# Design review: a minibinder for a Bacillales PH domain-containing protein

Target sequence: MSLEDLESFLNEDNDKEEVKFDSEKEKQKWLDSVQKLYQDIDEWLKPLGEKAIISYEKMILDEEKIGEYEINQMVINLKGNIVRLKPIGTLIIGSRGRIDMLGNYGTVMFTWVDKLATKPKISVRFFNSKEEMLAHKPEKPKQVEYAWKIMTPAPNVKYIPLNEETFSDSLLSVIKNG

Starting binder, 76 residues: MVYAIIYYNPFTREIEVEVYSDDEEELLEVQIVLAKIVEDIENRGLGPGGTADSIIEKIREKLKEHFPDIRFLERR

Here is the predicted structure of the unmutated complex.
């Protein structure tokens, strides 16, 4: 089978209406979201001046369907207290991405989710017949605005808005005993 | 008899639980039981590095505890 024959066959089926996973677009959205978060943190910490020294360290993530790629960890030196924001990945159930903030006294999880989301969710649907259930098609992605949120510890995990105040509280919680 | 399809939707990145019962009273019972199972899992968080398979299996196990004759079907 020649390449021309293969191309002709593929061109005959040009009415595709299905949503396709675009790994390069998903990767870029993730990288943009991380960069945006780091820009926000840099702005939030500016009033501390030399008391908060920010640097970046490259790391490699390798994710199924996306592959290997470079991404930055953010390192915050708060007068000797080292805090590290470490990107975890994008293939997280119920989330479009996660970054963990690690300090000597704890870890805080940031998650990239629907701006309106307040907690993790599993979708449940009940049907009136077996036939209706078997015919049901998987839900399509919703067009929503995404935001970084703080994920609180179990039990009763919730998503808290991430802003200057809540980030500062989180930062204190990972560098202070108690 | 309770029938369920539980799967990971890669487009929404969510676990979806779909349920039917041919017994109306059983369907009401499964709604109550499943709500508690799902709430407990959600409250514990979907976890760092948690795989969809492990969460799906936990839901199946909990449902089977309450509905021993449950039938799990596959999407597609």

In the starting model, the binder's second strand paired with the target strand running from Ser123 to Phe127. The binder's first helix and the following loop covered target Ile93 and Ile122, while its first strand faced target Lys130, Met133 and Pro138. All structures and binding outcomes here were computed, and none was measured.

Each variant was built on and compared with the reference, the best design up to that point. Mutations always refer to the binder.

## 1. p.Glu14Leu + p.Leu46Phe

Glu14, on the second strand, hydrogen-bonded to target Ser123, and loop residue Leu46 rested on target Ile93, Pro120 and Ile122. Predicted affinity increased, and this variant became the reference.

Leu14 only grazed the target, and binder Glu16 took over the bond to Ser123. Phe46 kept the leucine's partners. Its larger ring may have filled this nonpolar patch better, although neither mutation was tested alone.

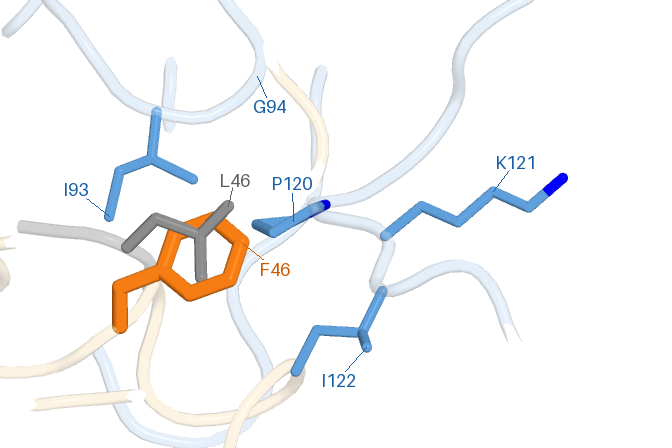
p.Leu46Phe beside target Ile93, Pro120 and Ile122, with the old side chain gray, the new one orange and target residues blue. Only one of the repeated predictions is pictured each time, with dashes for its possible hydrogen bonds; the description keeps to bonds found in a majority of the models.

## 2. p.Phe11Tyr + p.Glu42Asp

Phe11, in the loop between the strands, lay against target Lys140 and Pro141, its backbone bonded to target Arg96. Glu42, on the first helix, formed a salt bridge with target Lys119, packed against Pro120 and Lys121, and bonded to the Ile122 backbone. With these mutations introduced, predicted affinity fell sharply.

Tyr11 added contact with target Val19 but lost the Arg96 bond. Asp42 kept only glancing contacts, suggesting that it was too short to reach glutamate's partners.

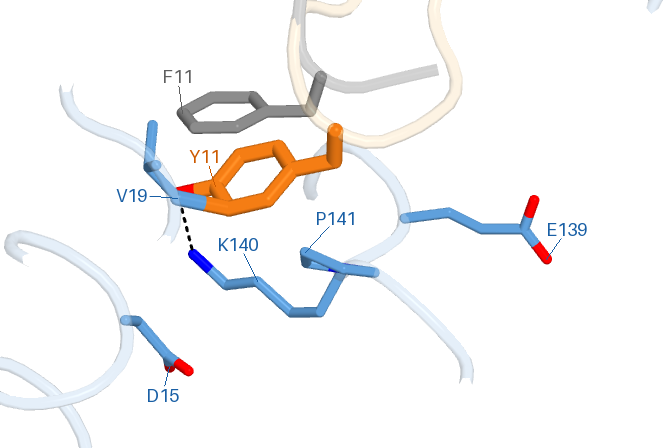
p.Phe11Tyr with target Val19, Lys140 and Pro141.

## 3. p.Tyr3Arg + p.Ile15Gln

Tyr3, on the first strand, leaned on target Lys130. Ile15 packed against target Ile93 and Ile122 while pairing its backbone with Ser123. The pair brought a large decline in predicted binding.

Arg3 placed a positive charge near Lys130. Gln15 kept the contacts but set a polar amide against hydrocarbon side chains. Charge repulsion, poorly satisfied hydrogen bonding or both could have been responsible.

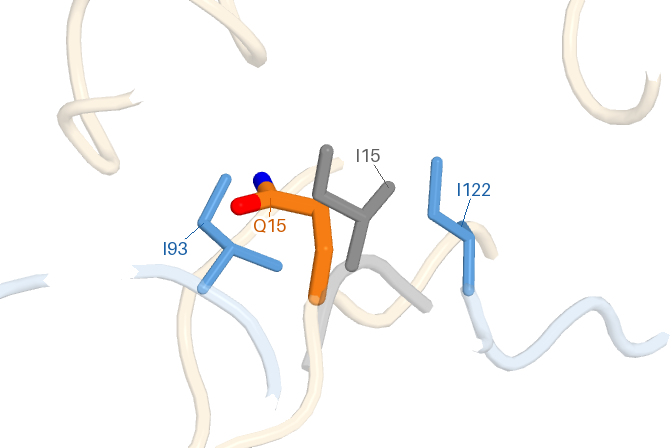
p.Ile15Gln with target Ile93 and Ile122.

## 4. p.Val17Ile + p.Phe46His

Val17 paired through its backbone with target Ser123 and Arg125, and Phe46 covered target Ile93, Pro120 and Ile122. Modelled affinity decreased relative to the reference.

Ile17 added packing on target Ile122 and Val124. His46 stayed on Ile93 and bonded to its backbone but left Pro120 and Ile122. Losing that nonpolar cover plausibly outweighed the gains.

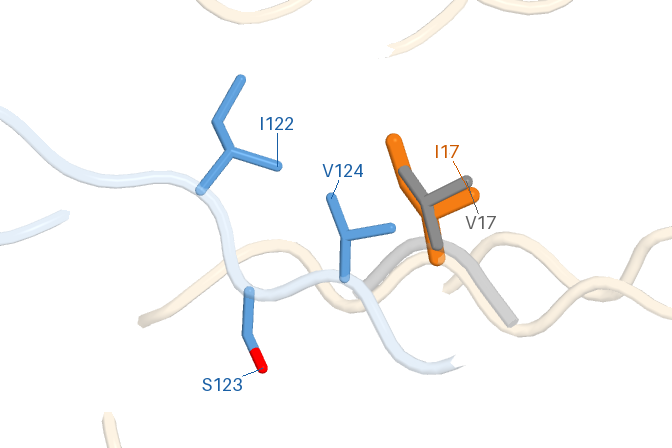
p.Val17Ile with target Ile122, Ser123 and Val124.

## 5. p.Tyr3Glu + p.Leu73Tyr

Tyr3 rested on target Lys130, while Leu73, near the binder's C-terminus, brushed target Lys130, Met133 and Leu134. With both replaced, predicted affinity held steady, so the reference stayed.

Glu3 formed a salt bridge with Lys130, and Tyr73 hydrogen-bonded to that lysine and packed against it and Leu134. The salt bridge from binder Glu42 disappeared, however, as did binder Tyr20's packing on target Phe127, possibly offsetting the gains.

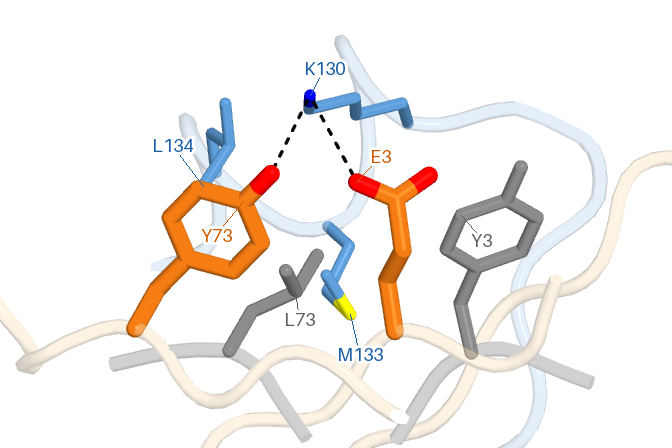
p.Tyr3Glu + p.Leu73Tyr with target Lys130, Met133 and Leu134.

## 6. p.Glu16Tyr + p.Glu18Gln

On the second strand, Glu16 bonded to target Ser123 and Glu18 lay against target Phe127 and Met133. These mutations produced no real shift in predicted binding.

Tyr16 traded the hydrogen bond for packing on target Ser123 and Glu139, and Gln18 kept its neighbours. Neither negative charge appeared essential.

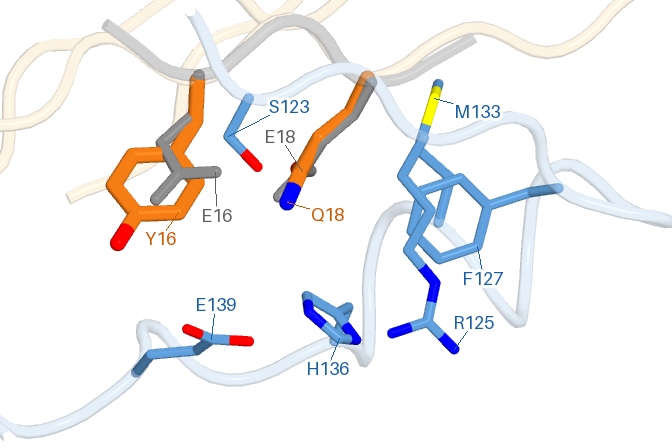
p.Glu16Tyr + p.Glu18Gln with target Ser123, Phe127, Met133 and Glu139.

## 7. p.Leu14Ala + p.Arg44Tyr

Leu14 skimmed target Gly94, Lys121 and Ser123, and Arg44, on the first helix, skimmed target Ala154 and Val157. Expected affinity was lower than the reference's.

Ala14 had no lasting contact, while Tyr44 settled on target Ala154 and Pro155. Neighbouring binder Asn43 lost a hydrogen bond to target Asn156. That loss or the smaller side chain at 14 may have mattered more than the new packing.

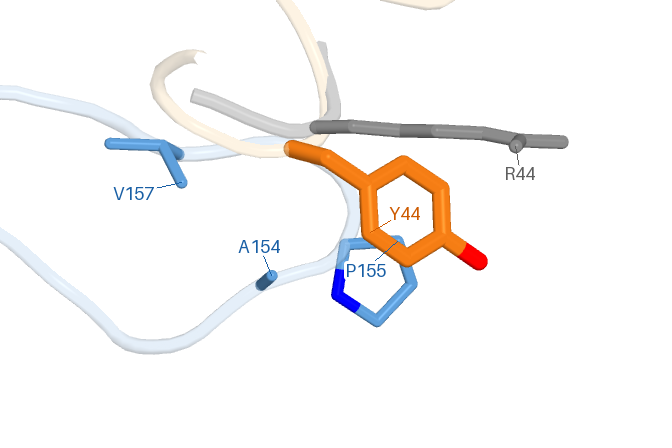
p.Arg44Tyr with target Ala154, Pro155 and Val157.

## 8. p.Ala4Val + p.Tyr7Phe

On the first strand, Ala4 just reached target Met133 and Tyr7 packed against target Pro138. With these mutations in place, computed affinity stayed about level.

Val4 remained marginal and Phe7 still lay on Pro138, suggesting that the ring served without its hydroxyl.

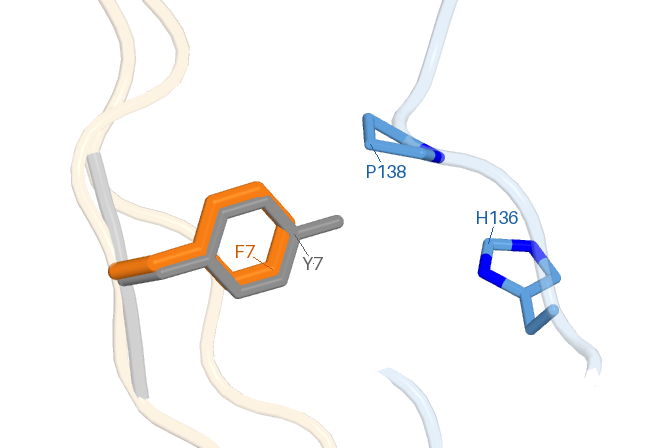
p.Tyr7Phe with target His136 and Pro138.

## 9. p.Tyr20Phe + p.Asn43Asp

Tyr20, on the second strand, spanned target Phe127 through Lys130 and also Met133. Asn43 paired its backbone with target Asn156 and Val157 and made a further hydrogen bond to Asn156. Predicted binding declined with this pair.

Phe20 lost Phe127. Asp43 kept the backbone pairing but lost the additional bond, perhaps because a carboxylate cannot donate hydrogen bonds as an amide does. Either change could have contributed.

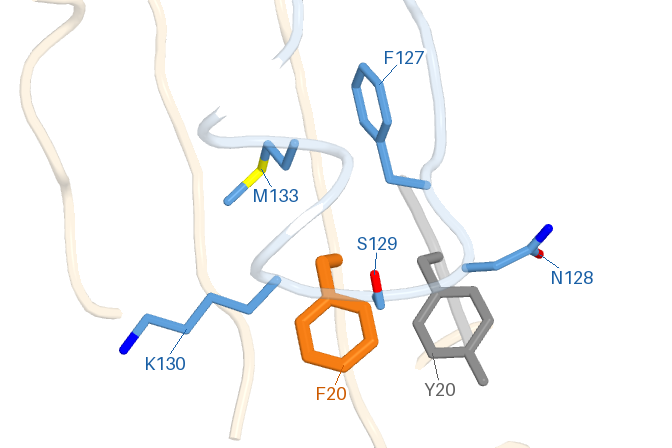
p.Tyr20Phe with target Phe127, Asn128, Ser129, Lys130 and Met133.

## 10. p.Val19Leu + p.Glu42Arg

Binder Val19 paired with the backbone of target Arg125 and Phe127 and packed on Phe126. Glu42 engaged target Lys119 through Ile122. Modelled affinity decreased relative to the reference.

Leu19 preserved valine's contacts. Arg42 put a like charge beside Lys119 and bonded to the target backbone at Pro120 instead of Ile122. Both replacements of Glu42 thus lost the salt bridge and the Ile122 bond, suggesting that its length and charge suited this spot.

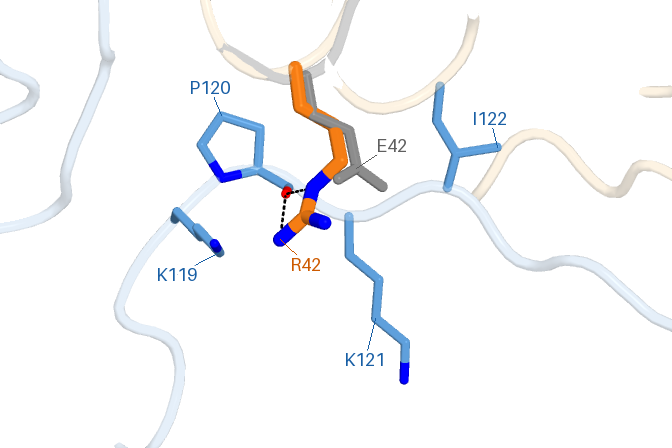
p.Glu42Arg with target Lys119, Pro120, Lys121 and Ile122.

## 11. p.Ala4Leu + p.Arg75Ile

Ala4 brushed target Met133. Arg75, in the binder's tail, bonded to the backbone of target Met133 and His136 and lay on Pro138. With both replaced, predicted affinity held steady.

Neither Leu4 nor Ile75 kept a stable target contact, so the tail's hydrogen bonds probably contributed little, perhaps because water competed for them.

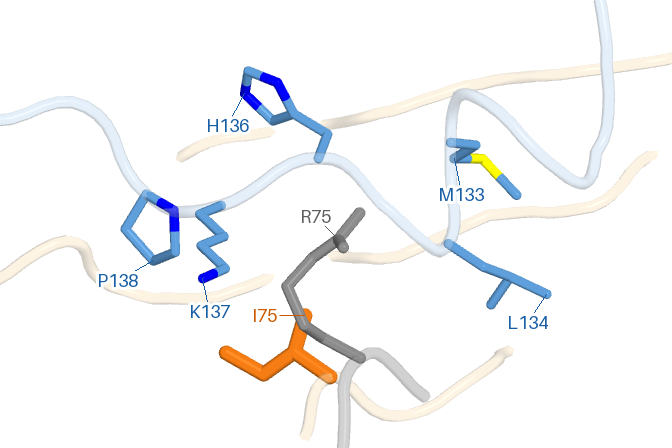
p.Arg75Ile with target Met133, His136 and Pro138.

## 12. p.Ile6Val + p.Arg44Asn

Ile6, on the first strand, had no lasting target contact, and Arg44 lightly touched target Ala154 and Val157. The result was a decline in predicted binding.

Val6 stayed off the target and Asn44 merely grazed target Ala154 through Asn156, which did little to explain the drop. As in variant 7, binder Asn43 lost a bond to Asn156, a possible indirect cost.

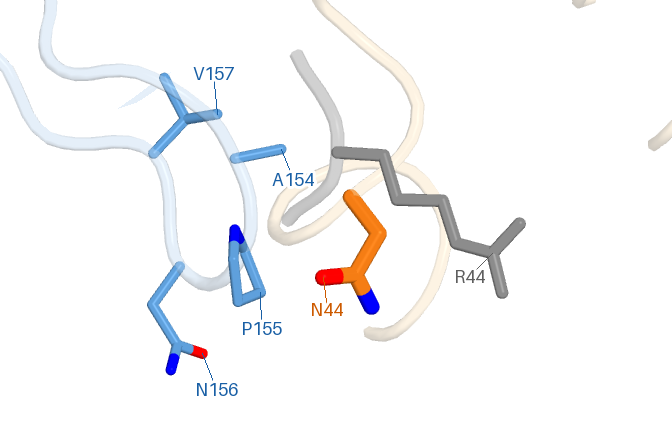
p.Arg44Asn with target Ala154, Pro155, Asn156 and Val157.

## 13. p.Gly50Phe + p.Arg75Leu

Loop residue Gly50 skimmed target Ile93, and Arg75 engaged target Met133, His136 and Pro138. Computed affinity roughly matched the reference.

Despite its size, Phe50 still only skimmed Ile93. Leu75 exchanged arginine's contacts for packing on target Leu134, again suggesting a tolerant tail.

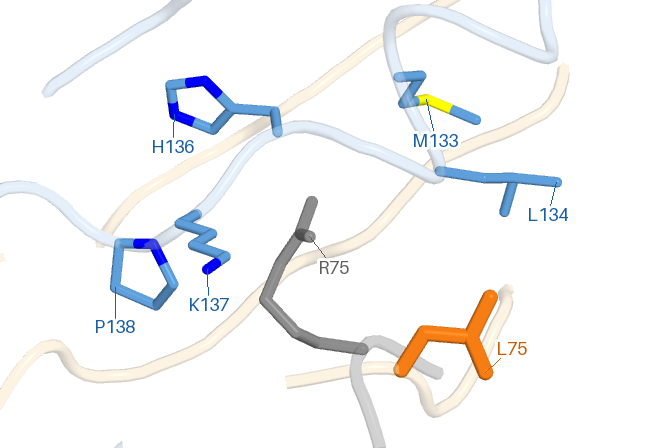
p.Arg75Leu with target Met133, Leu134, His136 and Pro138.

## 14. p.Phe11Leu + p.Val38Ala

Phe11 lay on target Lys140 and Pro141 with its backbone bonded to Arg96, and Val38, on the first helix, packed against target Ile122. With these mutations introduced, predicted affinity rose, and this variant became the reference.

Leu11 kept the Arg96 bond and moved onto target Val19 and Phe21, while Ala38 still touched Ile122. Binder Tyr8 gained a bond to the target Ile92 backbone, and binder Pro10 met target Lys65. Binder Ile15 and Ile41 lost contact with Ile122, and Glu42 lost its salt bridge. The loop may have seated better against nonpolar partners, but the two mutations' effects were not separated.

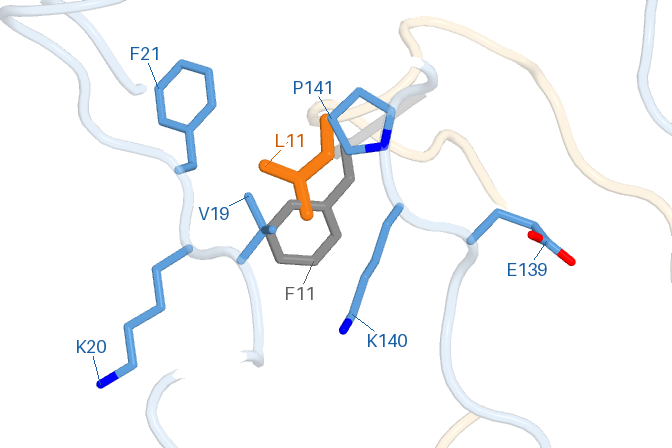
p.Phe11Leu with target Val19, Phe21, Lys140 and Pro141.

## 15. p.Glu18Asp + p.Val30Ala

Glu18 rested on target Phe127 and Met133, and Val30, on the first helix, grazed target Phe126. Predicted binding showed no clear shift.

Asp18 and Ala30 kept those same contacts, so the extra side-chain length appeared dispensable.

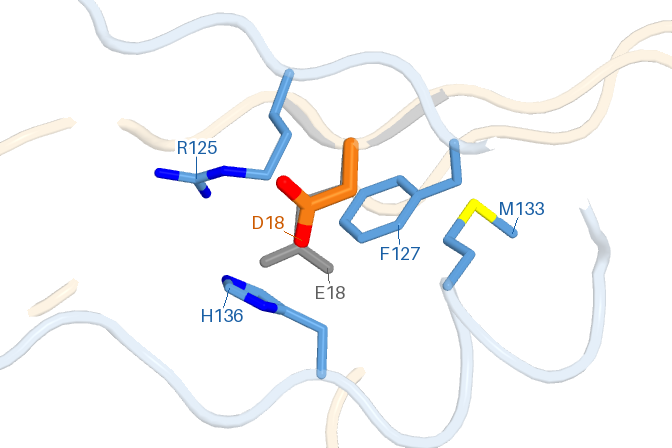
p.Glu18Asp with target Phe127 and Met133.

## 16. p.Arg13His + p.Ile15Gln

Arg13, on the second strand, formed a salt bridge with target Glu26, hydrogen-bonded to Thr90, paired its backbone with Gly94 and packed along Leu91, Ser95 and the like-charged Arg96. Ile15 lay on target Ile93 and paired with Ser123. Predicted affinity fell far below the reference.

His13 kept the Gly94 pairing and bonded to Arg96, but lost Glu26 and Thr90, probably lacking the reach and charge. The new contacts of binder Tyr8 and Pro10 vanished too. Gln15 again placed an amide against Ile93. Both variants carrying it fared much worse, though it was never isolated.

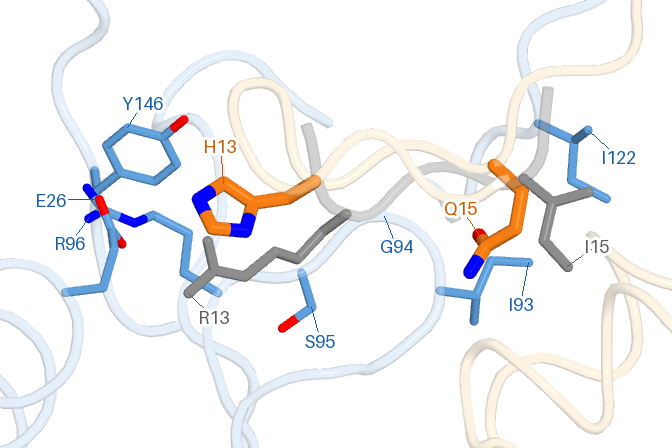
p.Arg13His + p.Ile15Gln with target Glu26, Ile93, Gly94 and Arg96.

## The final design and what the target favors

The best design was variant 14, carrying p.Phe11Leu + p.Glu14Leu + p.Val38Ala + p.Leu46Phe. It was predicted to bind far better than the starting design, with a confidently modelled interface.

Final sequence: MVYAIIYYNPLTRLIEVEVYSDDEEELLEVQIVLAKIAEDIENRGFGPGGTADSIIEKIREKLKEHFPDIRFLERR

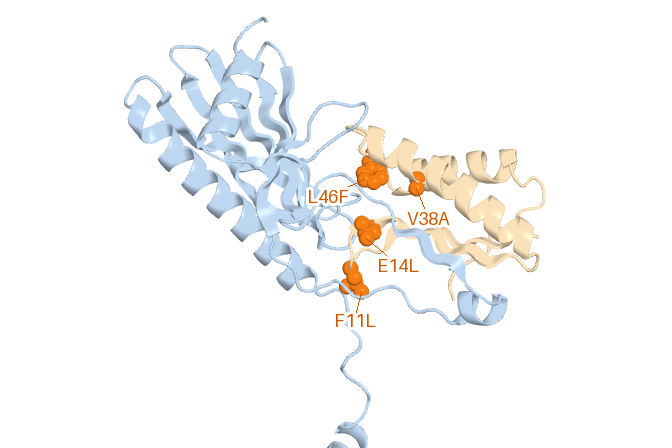
The final complex, with the target pale blue, the binder pale orange and side chains differing from the start as orange spheres.

Because mutations came in pairs, preferences at single positions remained inferences. The predictions favored a binder strand paired through positions 15, 17 and 19 with target Ser123 to Phe127, and nonpolar side chains over the target's Ile93, Pro120 and Ile122 patch, notably Ile15 and Phe46. They also favored leucine at 11 and 14 and accommodated a small residue at 38.

Among polar binder residues, they favored a long, positive Arg13 reaching target Glu26 and Thr90, Glu42 reaching the target Ile122 backbone, and Asn43 beside target Asn156, with Tyr20 and Arg44 retained. Binder positions 4, 7, 16, 18, 30, 50, 73 and 75 tolerated the substitutions tried. The predictions argued against polar residues at 15 or 46, shorter side chains at 13 or 42, and positive charges facing target Lys119 or Lys130.